The target is a plant invertase/pectin methylesterase inhibitor superfamily protein from Striga.

Target sequence: MSLIFLSFLYALSLSTTAAMPTDFINASCHATLYSTLCYKSLKPYAWKIQKSPRLIAMMALSISVKTARETESYLAKLAKSDRLSSRESGAVKDCLKEMGNTVSQLNDSVTELKKLDKGDFSWHMSNLKTWVSAALTDESTCTDGFSDGAQNGEIKSKIQAKMGIVVQLTSNALALCNKLG

Starting minibinder sequence: MDEEEEERLMYQLIEVLKEAAEEVKKTGSVKAYEEVFEAFSDRHLEIALKYLNKAVAFFLENEDDWDSFPTEEQAKVMRRIVLKEIRRRARERR

Backbone model:
Amino acid sequence: MSLIFLSFLYALSLSTTAAMPTDFINASCHATLYSTLCYKSLKPYAWKIQKSPRLIAMMALSISVKTARETESYLAKLAKSDRLSSRESGAVKDCLKEMGNTVSQLNDSVTELKKLDKGDFSWHMSNLKTWVSAALTDESTCTDGFSDGAQNGEIKSKIQAKMGIVVQLTSNALALCNKLG
Amino acid sequence: MDEEEEERLMYQLIEVLKEAAEEVKKTGSVKAYEEVFEAFSDRHLEIALKYLNKAVAFFLENEDDWDSFPTEEQAKVMRRIVLKEIRRRARERR
Repeated sequence: MSLIFLSFLYALSLSTTAAMPTDFINASCHATLYSTLCYKSLKPYAWKIQKSPRLIAMMALSISVKTARETESYLAKLAKSDRLSSRESGAVKDCLKEMGNTVSQLNDSVTELKKLDKGDFSWHMSNLKTWVSAALTDESTCTDGFSDGAQNGEIKSKIQAKMGIVVQLTSNALALCNKLG
Repeated sequence: MDEEEEERLMYQLIEVLKEAAEEVKKTGSVKAYEEVFEAFSDRHLEIALKYLNKAVAFFLENEDDWDSFPTEEQAKVMRRIVLKEIRRRARERR
């Protein structure tokens, strides 16, 4: 075993008093409106985020994209089922369209985030915020389409619960992106 | 309790792996990974494998390389080498 490798092990032991990646995530999440969800959703990725403000924002956006895609997939399957009334089917199909827009806009926001360190920071930051805000609008439009009290179903409740999570994740991601500049 | 200490140790081991990765970049050789894993205790190898499995699983989600440690290539290479060392030790105990 080389002396250089032993130096690495000693350096590791001397760093045991440093703040942990989970402490960084907790502190970052204080900037978000849904801080409990922020911490719970990001904690599993502490190993990747480390203490990077850019990586925590990227991870939050990526989680929002993934959850939006899962919700889109759920709506697509629901729209094809024969479990829906005519009114429910229309609302689900409308929400499915909005979620397609959401996924596209969140993907565009990830692309802009990756470009922030490639020059033209102000332009890419402005585009990033525009895309995430547009995604929030489309997510809200989907949930608003189910606010009519004439549709009191298990389907409405489940969609609203899923959309609530997507909205909260997207809002948190925007807050973390805003901390970048 | 033990899980919290294992997690802290995992982050300490990640710092060692970062140092090894910098040496691999400088030399173009994976020998630094091999040397690190040969020096790890059996417990540290288990923790490192847990971490690397998590990292590889993460990249299965079509996640691109964010130019950050570990990259997909780094995670796959290190996992292969840690498994090789674990298997080598298991054979020697037979």

All structures and binding effects described here are computational predictions rather than measurements.

The first variant changes the binder's glutamate 15 to glutamine, at a site in helix 1 that only grazes the target's Gln50. The mutation is predicted to be harmless relative to the parent, meaning the best design so far, here the starting sequence. Glutamine finds no lasting partner, suggesting that the charge contributes little, and the parent is kept.

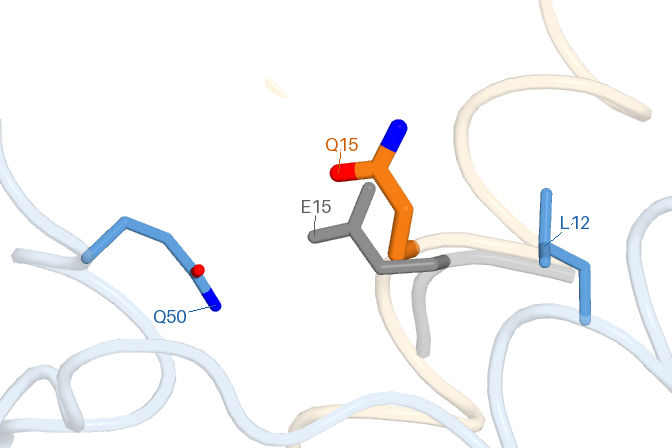
Glutamate 15 to glutamine near target Leu12 and Gln50, with the old side chain in gray, the new one in orange and target residues in blue. Here and below, any dashes link polar atoms that lie close in one sampled model; only those that persist from model to model count as bonds in the text.

In the loop after the binder's helix 3, serine 68 is changed to asparagine. The serine hydrogen-bonds to the target's Lys48 and rests against its Leu55. Binding is predicted to weaken sharply, and the mutation is dropped. No reliable bound arrangement emerges, but the longer amide may not fit where a small hydroxyl does.

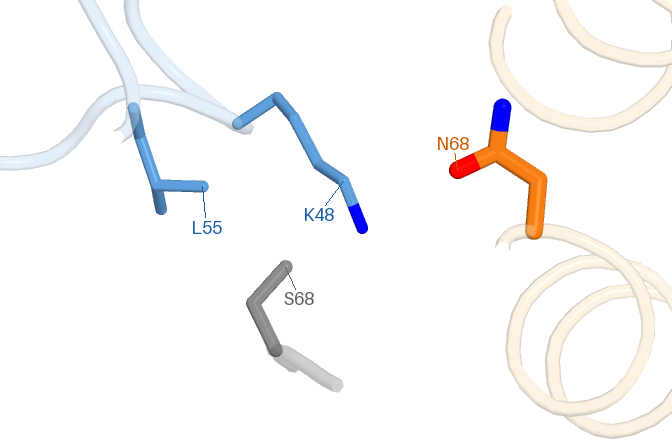
Serine 68 to asparagine, overlaid on the parent's pose, with target Lys48 and Leu55.

The same loop carries the mutation of tryptophan 66 to tyrosine. Tryptophan lies against target Lys48, Leu55, Met58, Met59 and Ser62, while its backbone hydrogen-bonds to Arg54. Predicted binding is essentially unchanged, so the parent stays. Tyrosine preserves these interactions, except that it meets Ser62 through a hydrogen bond. Either aromatic ring apparently covers this largely nonpolar patch adequately.

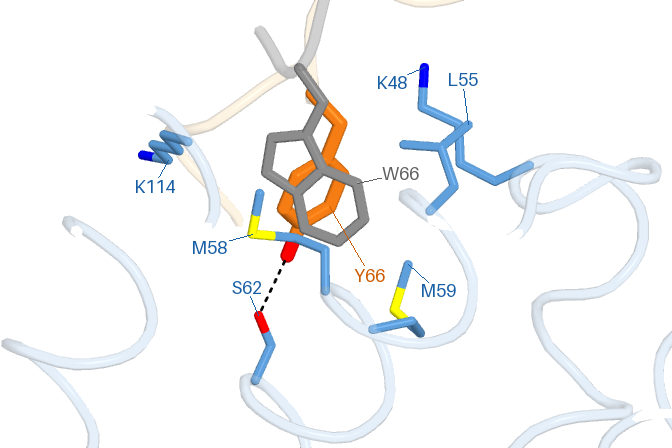
Tryptophan 66 to tyrosine among target Lys48, Leu55, Met58, Met59 and Ser62.

Phenylalanine 58 to methionine alters a helix 3 residue that contacts target Tyr45, Trp47 and Met59. This is predicted to be harmful and is not retained. Methionine keeps Tyr45 and reaches Pro44 but leaves Trp47 and Met59, and new contacts made by nearby binder residues do not compensate. A flexible chain probably fills this aromatic site less well than a flat ring.

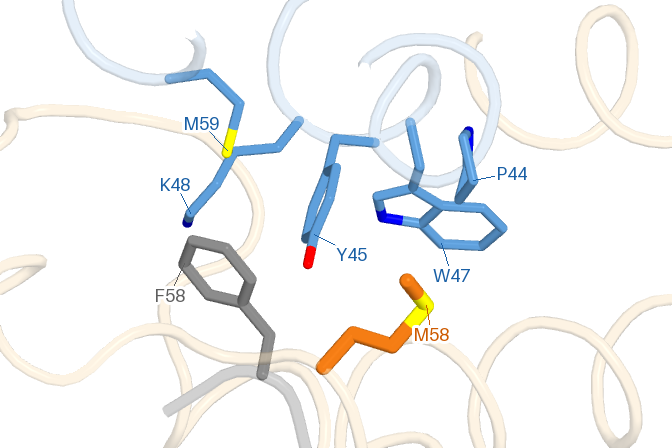
Phenylalanine 58 to methionine beside target Pro44, Tyr45, Trp47 and Met59.

Another variant changes proline 70 to glycine. This loop proline sits against the target's Trp47 and forms a backbone hydrogen bond with its Lys48. A large loss of binding is predicted, and proline stays. The variant has no dependable docked position to inspect, but glycine plausibly removes both a packing surface and a restraint on the loop's shape.

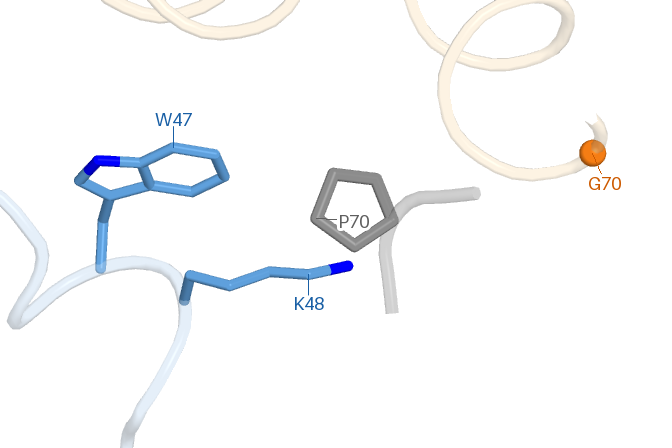
Proline 70 to glycine, superimposed on the parent's pose, with target Trp47 and Lys48.

Aspartate 64 to tyrosine replaces a loop residue that only brushes the target's Lys114. The mutation is predicted to strengthen binding, and this variant becomes the parent. Tyrosine settles against target Met58, Ser62 and Val110 and hydrogen-bonds to Asn107. Elsewhere, binder His44 meets target Phe8 and binder Glu63 pairs with target Arg69, while binder Trp66 loses target Ser62. The gain likely comes from covering nonpolar surface that the short, charged aspartate left unused.

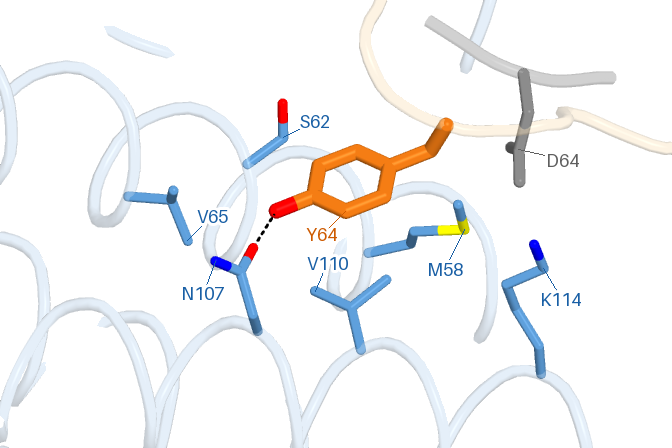
Aspartate 64 to tyrosine with target Met58, Ser62, Asn107, Val110 and Lys114.

That position is then changed from tyrosine 64 to leucine, replacing the ring that spans target Met58, Ser62, Asn107 and Val110. Weaker binding is predicted, so tyrosine remains. Leucine holds only Met58, and some distant binder contacts with target Ile4 and Ser15 also disappear. Hydrophobicity alone seems insufficient without the reach of the tyrosine.

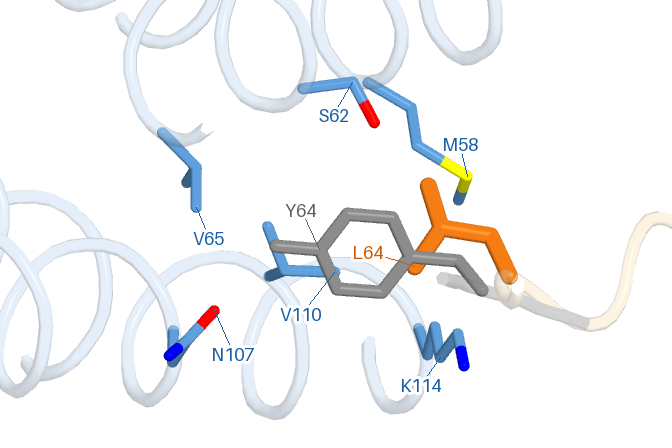
Tyrosine 64 to leucine with target Met58, Ser62, Asn107 and Val110.

A double variant combines glutamate 7 to aspartate with asparagine 62 to phenylalanine. The glutamate, in helix 1, skims target Met20 and Thr22, and the asparagine, in the loop, has no consistent partner. Together the mutations are predicted to be helpful, and both are carried forward. Asp7 remains marginal, whereas Phe62 lodges against target Tyr45, Met59, Ser62, Ile63 and Lys66. Its binder neighbour Glu61 gains a hydrogen bond to Tyr45, although a few contacts elsewhere lapse. Burying the new ring is a plausible explanation, but neither mutation is tested alone.

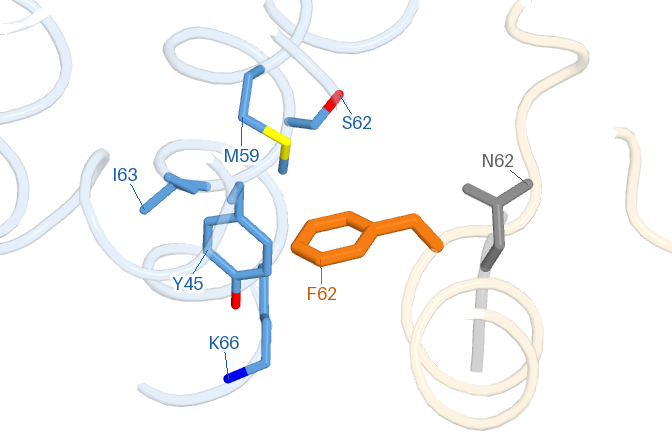
Asparagine 62 to phenylalanine among target Tyr45, Met59, Ser62, Ile63 and Lys66.

In helix 1, isoleucine 14 is changed to glutamate, at a site in faint contact with target Trp47 and Gln50. The variant is predicted to weaken binding and is set aside. Glutamate hydrogen-bonds to Gln50, but the binder shifts, gaining contact with target Tyr10 while binder Val16 and Phe40 leave target Phe8. The new bond apparently does not repay the disturbed nonpolar packing.

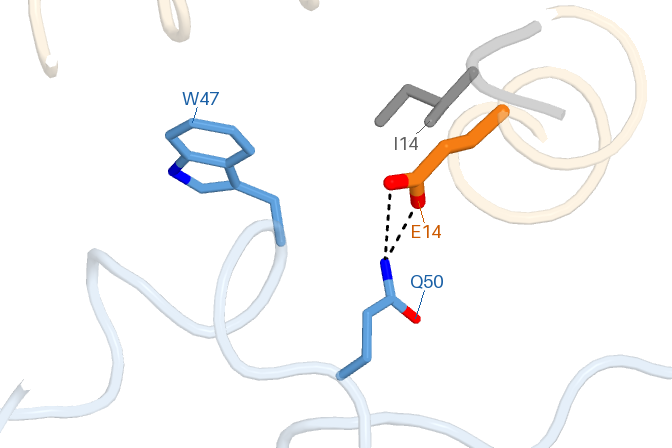
Isoleucine 14 to glutamate near target Trp47 and Gln50.

Glutamate 23 to arginine is paired with proline 70 to isoleucine. The helix 1 glutamate has no persistent target contact, while the proline engages target Trp47 and Lys48. The pair is predicted to be very harmful, and neither mutation is kept. Arg23 reaches target Ile4, but Ile70 makes no stable contact, and binder Tyr64 loses target Met58 and Ser62. The effects cannot be separated, though the earlier glycine result points toward the missing proline, whose backbone geometry isoleucine would not enforce.

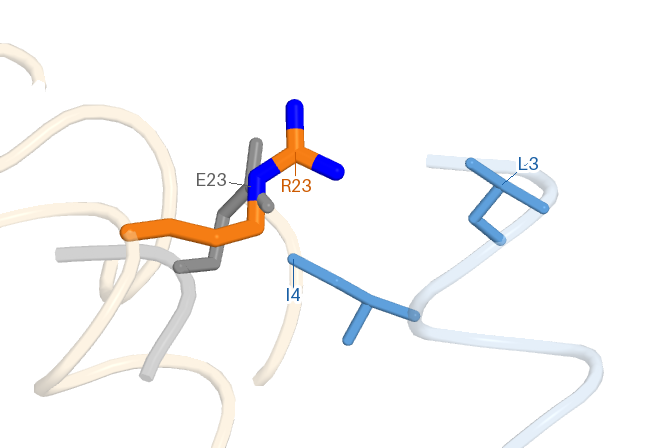
Glutamate 23 to arginine near target Leu3 and Ile4.

Phenylalanine 58 to tyrosine adds a hydroxyl to a ring that now contacts target Tyr45, Trp47, Lys48 and Met59. Binding is predicted to weaken, leaving the parent in place. Tyrosine keeps all but Lys48, yet the binder's loop loses backbone hydrogen bonds from Trp66 to target Arg54 and from Ser68 to target Lys48. Taken with the methionine result, this suggests a site closely matched to an unsubstituted phenyl ring.

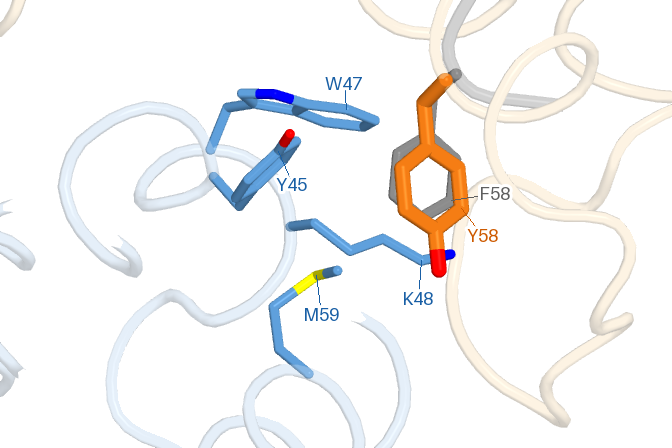
Phenylalanine 58 to tyrosine with target Tyr45, Trp47, Lys48 and Met59.

Alanine 20 to valine enlarges a helix 1 residue with no regular target partner. The effect is predicted to be neutral, and alanine is retained. Valine just brushes target Leu6, probably too lightly to matter. The hydrogen bond from binder Tyr11 to the backbone of target Trp47 disappears without evident cost.

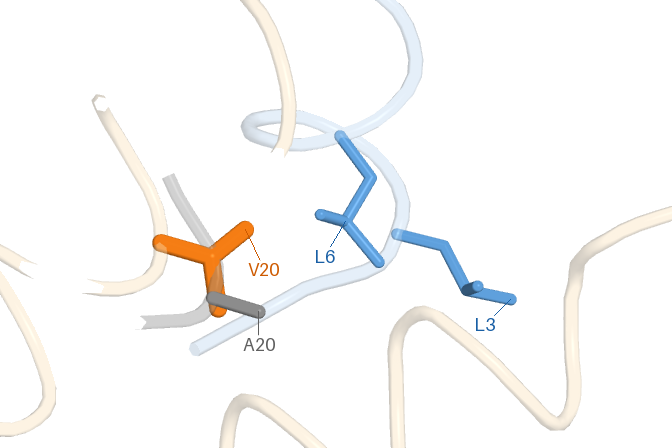
Alanine 20 to valine near target Leu3 and Leu6.

Beside it, glutamate 19 to aspartate shortens a side chain that rests on the target's Ser7. This too is predicted to be harmless, and the parent is unchanged. Aspartate keeps the contact and adds a hydrogen bond to Ser7, which may yield little because water can satisfy the same groups.

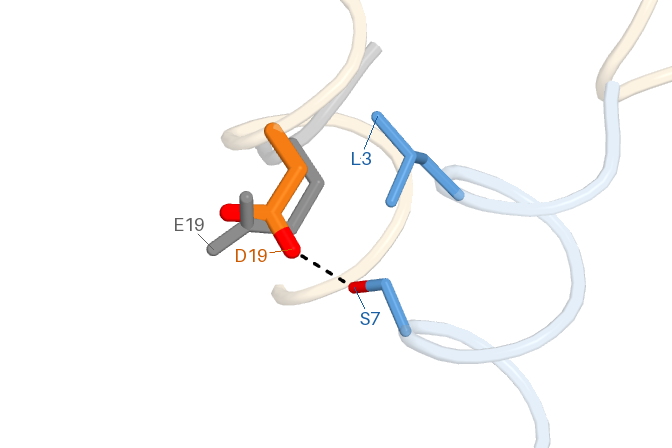
Glutamate 19 to aspartate with target Leu3 and Ser7.

Phenylalanine 69 to methionine alters a loop residue with only a glancing contact to target Lys48. The mutation is predicted to be harmful and is discarded. Methionine touches Lys48 just as lightly, and although binder Tyr11 loses its hydrogen bond, that loss was tolerated in the Val20 variant. The contacts thus do not explain the result; the ring may support the binder's own structure.

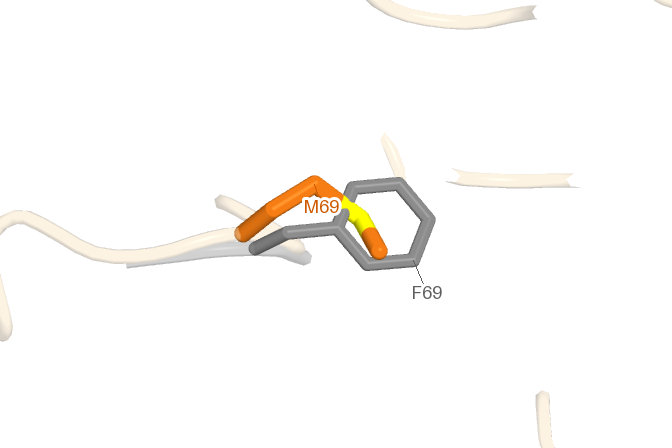
Phenylalanine 69 to methionine, with no target residue close enough to be shown.

Glutamate 63 to proline falls between the binder's Phe62 and Tyr64, where the glutamate now has no steady hold on the target. The variant is predicted to strengthen binding and becomes the parent. Proline has no lasting contact either. Binder Asp67 gains a backbone hydrogen bond to target Arg54, but hydrogen bonds from binder Glu61 and Tyr64, and from the Ser68 backbone, are lost. These exchanges do not readily explain the gain, which may instead reflect a stiffer loop presenting the flanking rings.

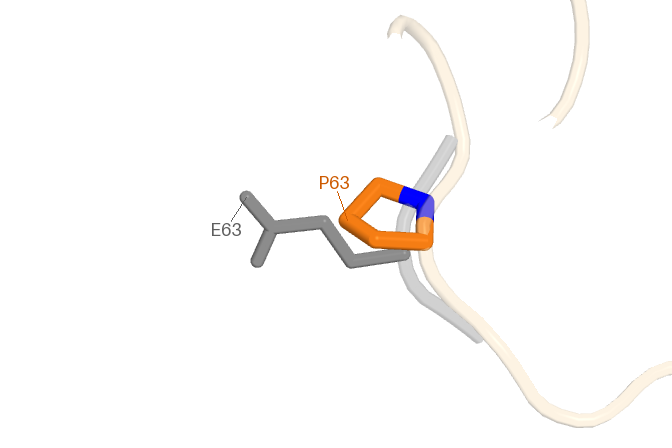
Glutamate 63 to proline, with no target residue near enough to be drawn.

Glutamate 15 to tryptophan is combined with lysine 54 to phenylalanine. The glutamate lacks a stable partner, while the lysine, in helix 3, lies along target Trp47. The combination is predicted to weaken binding and is not adopted. Trp15 reaches target Leu9 and Ser13, but Phe54 scarcely meets Trp47, and the binder shifts, moving its Val16 from target Phe8 to Tyr10. Either bulky ring could be responsible for the displacement.

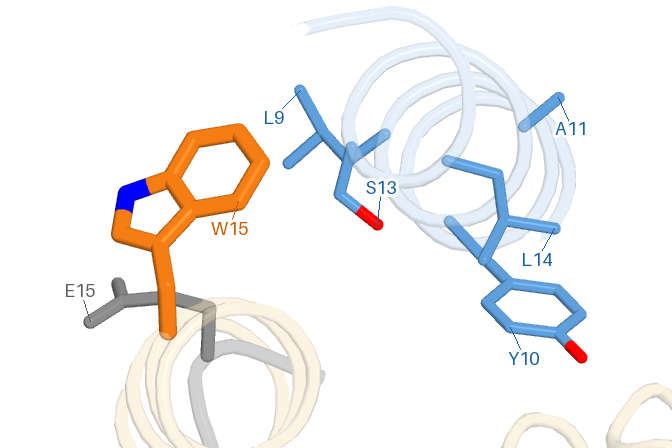
Glutamate 15 to tryptophan near target Leu9, Tyr10 and Ser13.

Valine 16 to tryptophan accompanies alanine 55 to phenylalanine. The valine, in helix 1, contacts target Phe8, and the alanine, in helix 3, contacts target Trp47. These mutations are predicted to be harmful together, so the parent stands. Each new ring keeps its predecessor's partner, and binder Ile14 gains Trp47, but binder Tyr51, Lys54 and the Tyr11 hydrogen bond all release it. Crowding around Trp47 is a likely cause, although neither mutation is isolated.

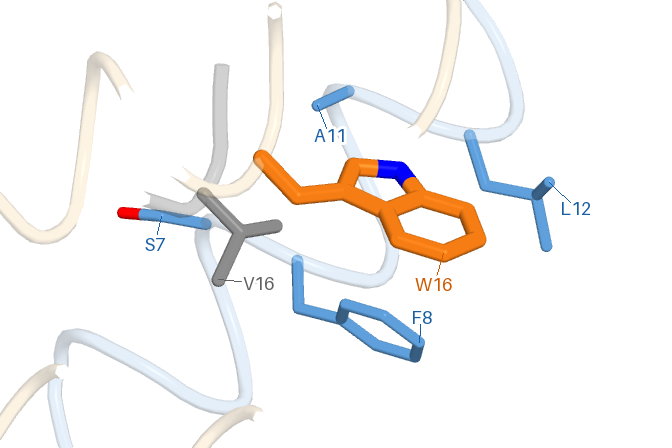
Valine 16 to tryptophan with target Ser7, Phe8, Ala11 and Leu12.

The best design overall carries glutamate 7 to aspartate, asparagine 62 to phenylalanine, glutamate 63 to proline and aspartate 64 to tyrosine. It is predicted to bind far more strongly than the starting design, through a confidently modelled interface.

Final sequence: MDEEEEDRLMYQLIEVLKEAAEEVKKTGSVKAYEEVFEAFSDRHLEIALKYLNKAVAFFLEFPYDWDSFPTEEQAKVMRRIVLKEIRRRARERR

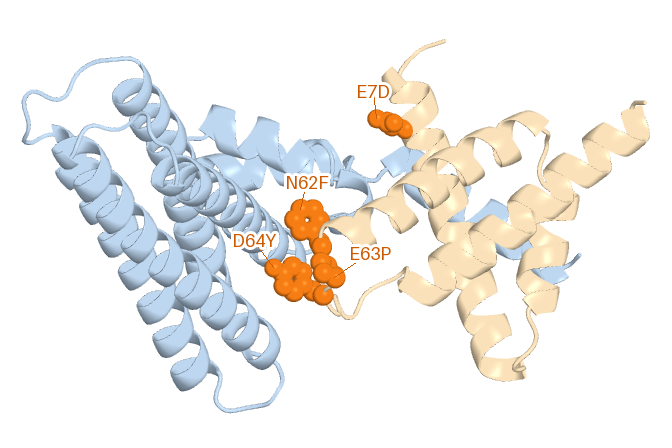
The final complex, with the target in pale blue, the binder in pale orange and side chains that differ from the start as orange spheres.

For this target, the predictions favor a binder that encloses Trp47 and spreads aromatic rings over the nonpolar surface around Met58 and Met59. Binder Tyr11, Tyr51, Lys54, Ala55, Phe58 and Pro70 surround the tryptophan, with phenylalanine preferred at 58 and proline at 70. In the loop, the favored residues are tyrosine at 64, reaching target Met58 and Val110, tryptophan or tyrosine at 66, and a small serine at 68 for target Lys48. Phenylalanine at 62, against target Tyr45 and Ile63, belongs to the favored set, though its individual contribution is untested. Proline at 63 and phenylalanine at 69 are preferred despite little direct contact. At the margins, binder Glu61 forms a salt bridge with target Lys66, and binder Val16 and Phe40 cover target Phe8. The predictions give little reward for conservative changes along the edge of helix 1, and they disfavor a charge at 14, the tested pairs of bulky rings in helices 1 and 3, and mutations that loosen the hold on target Trp47 and Lys48.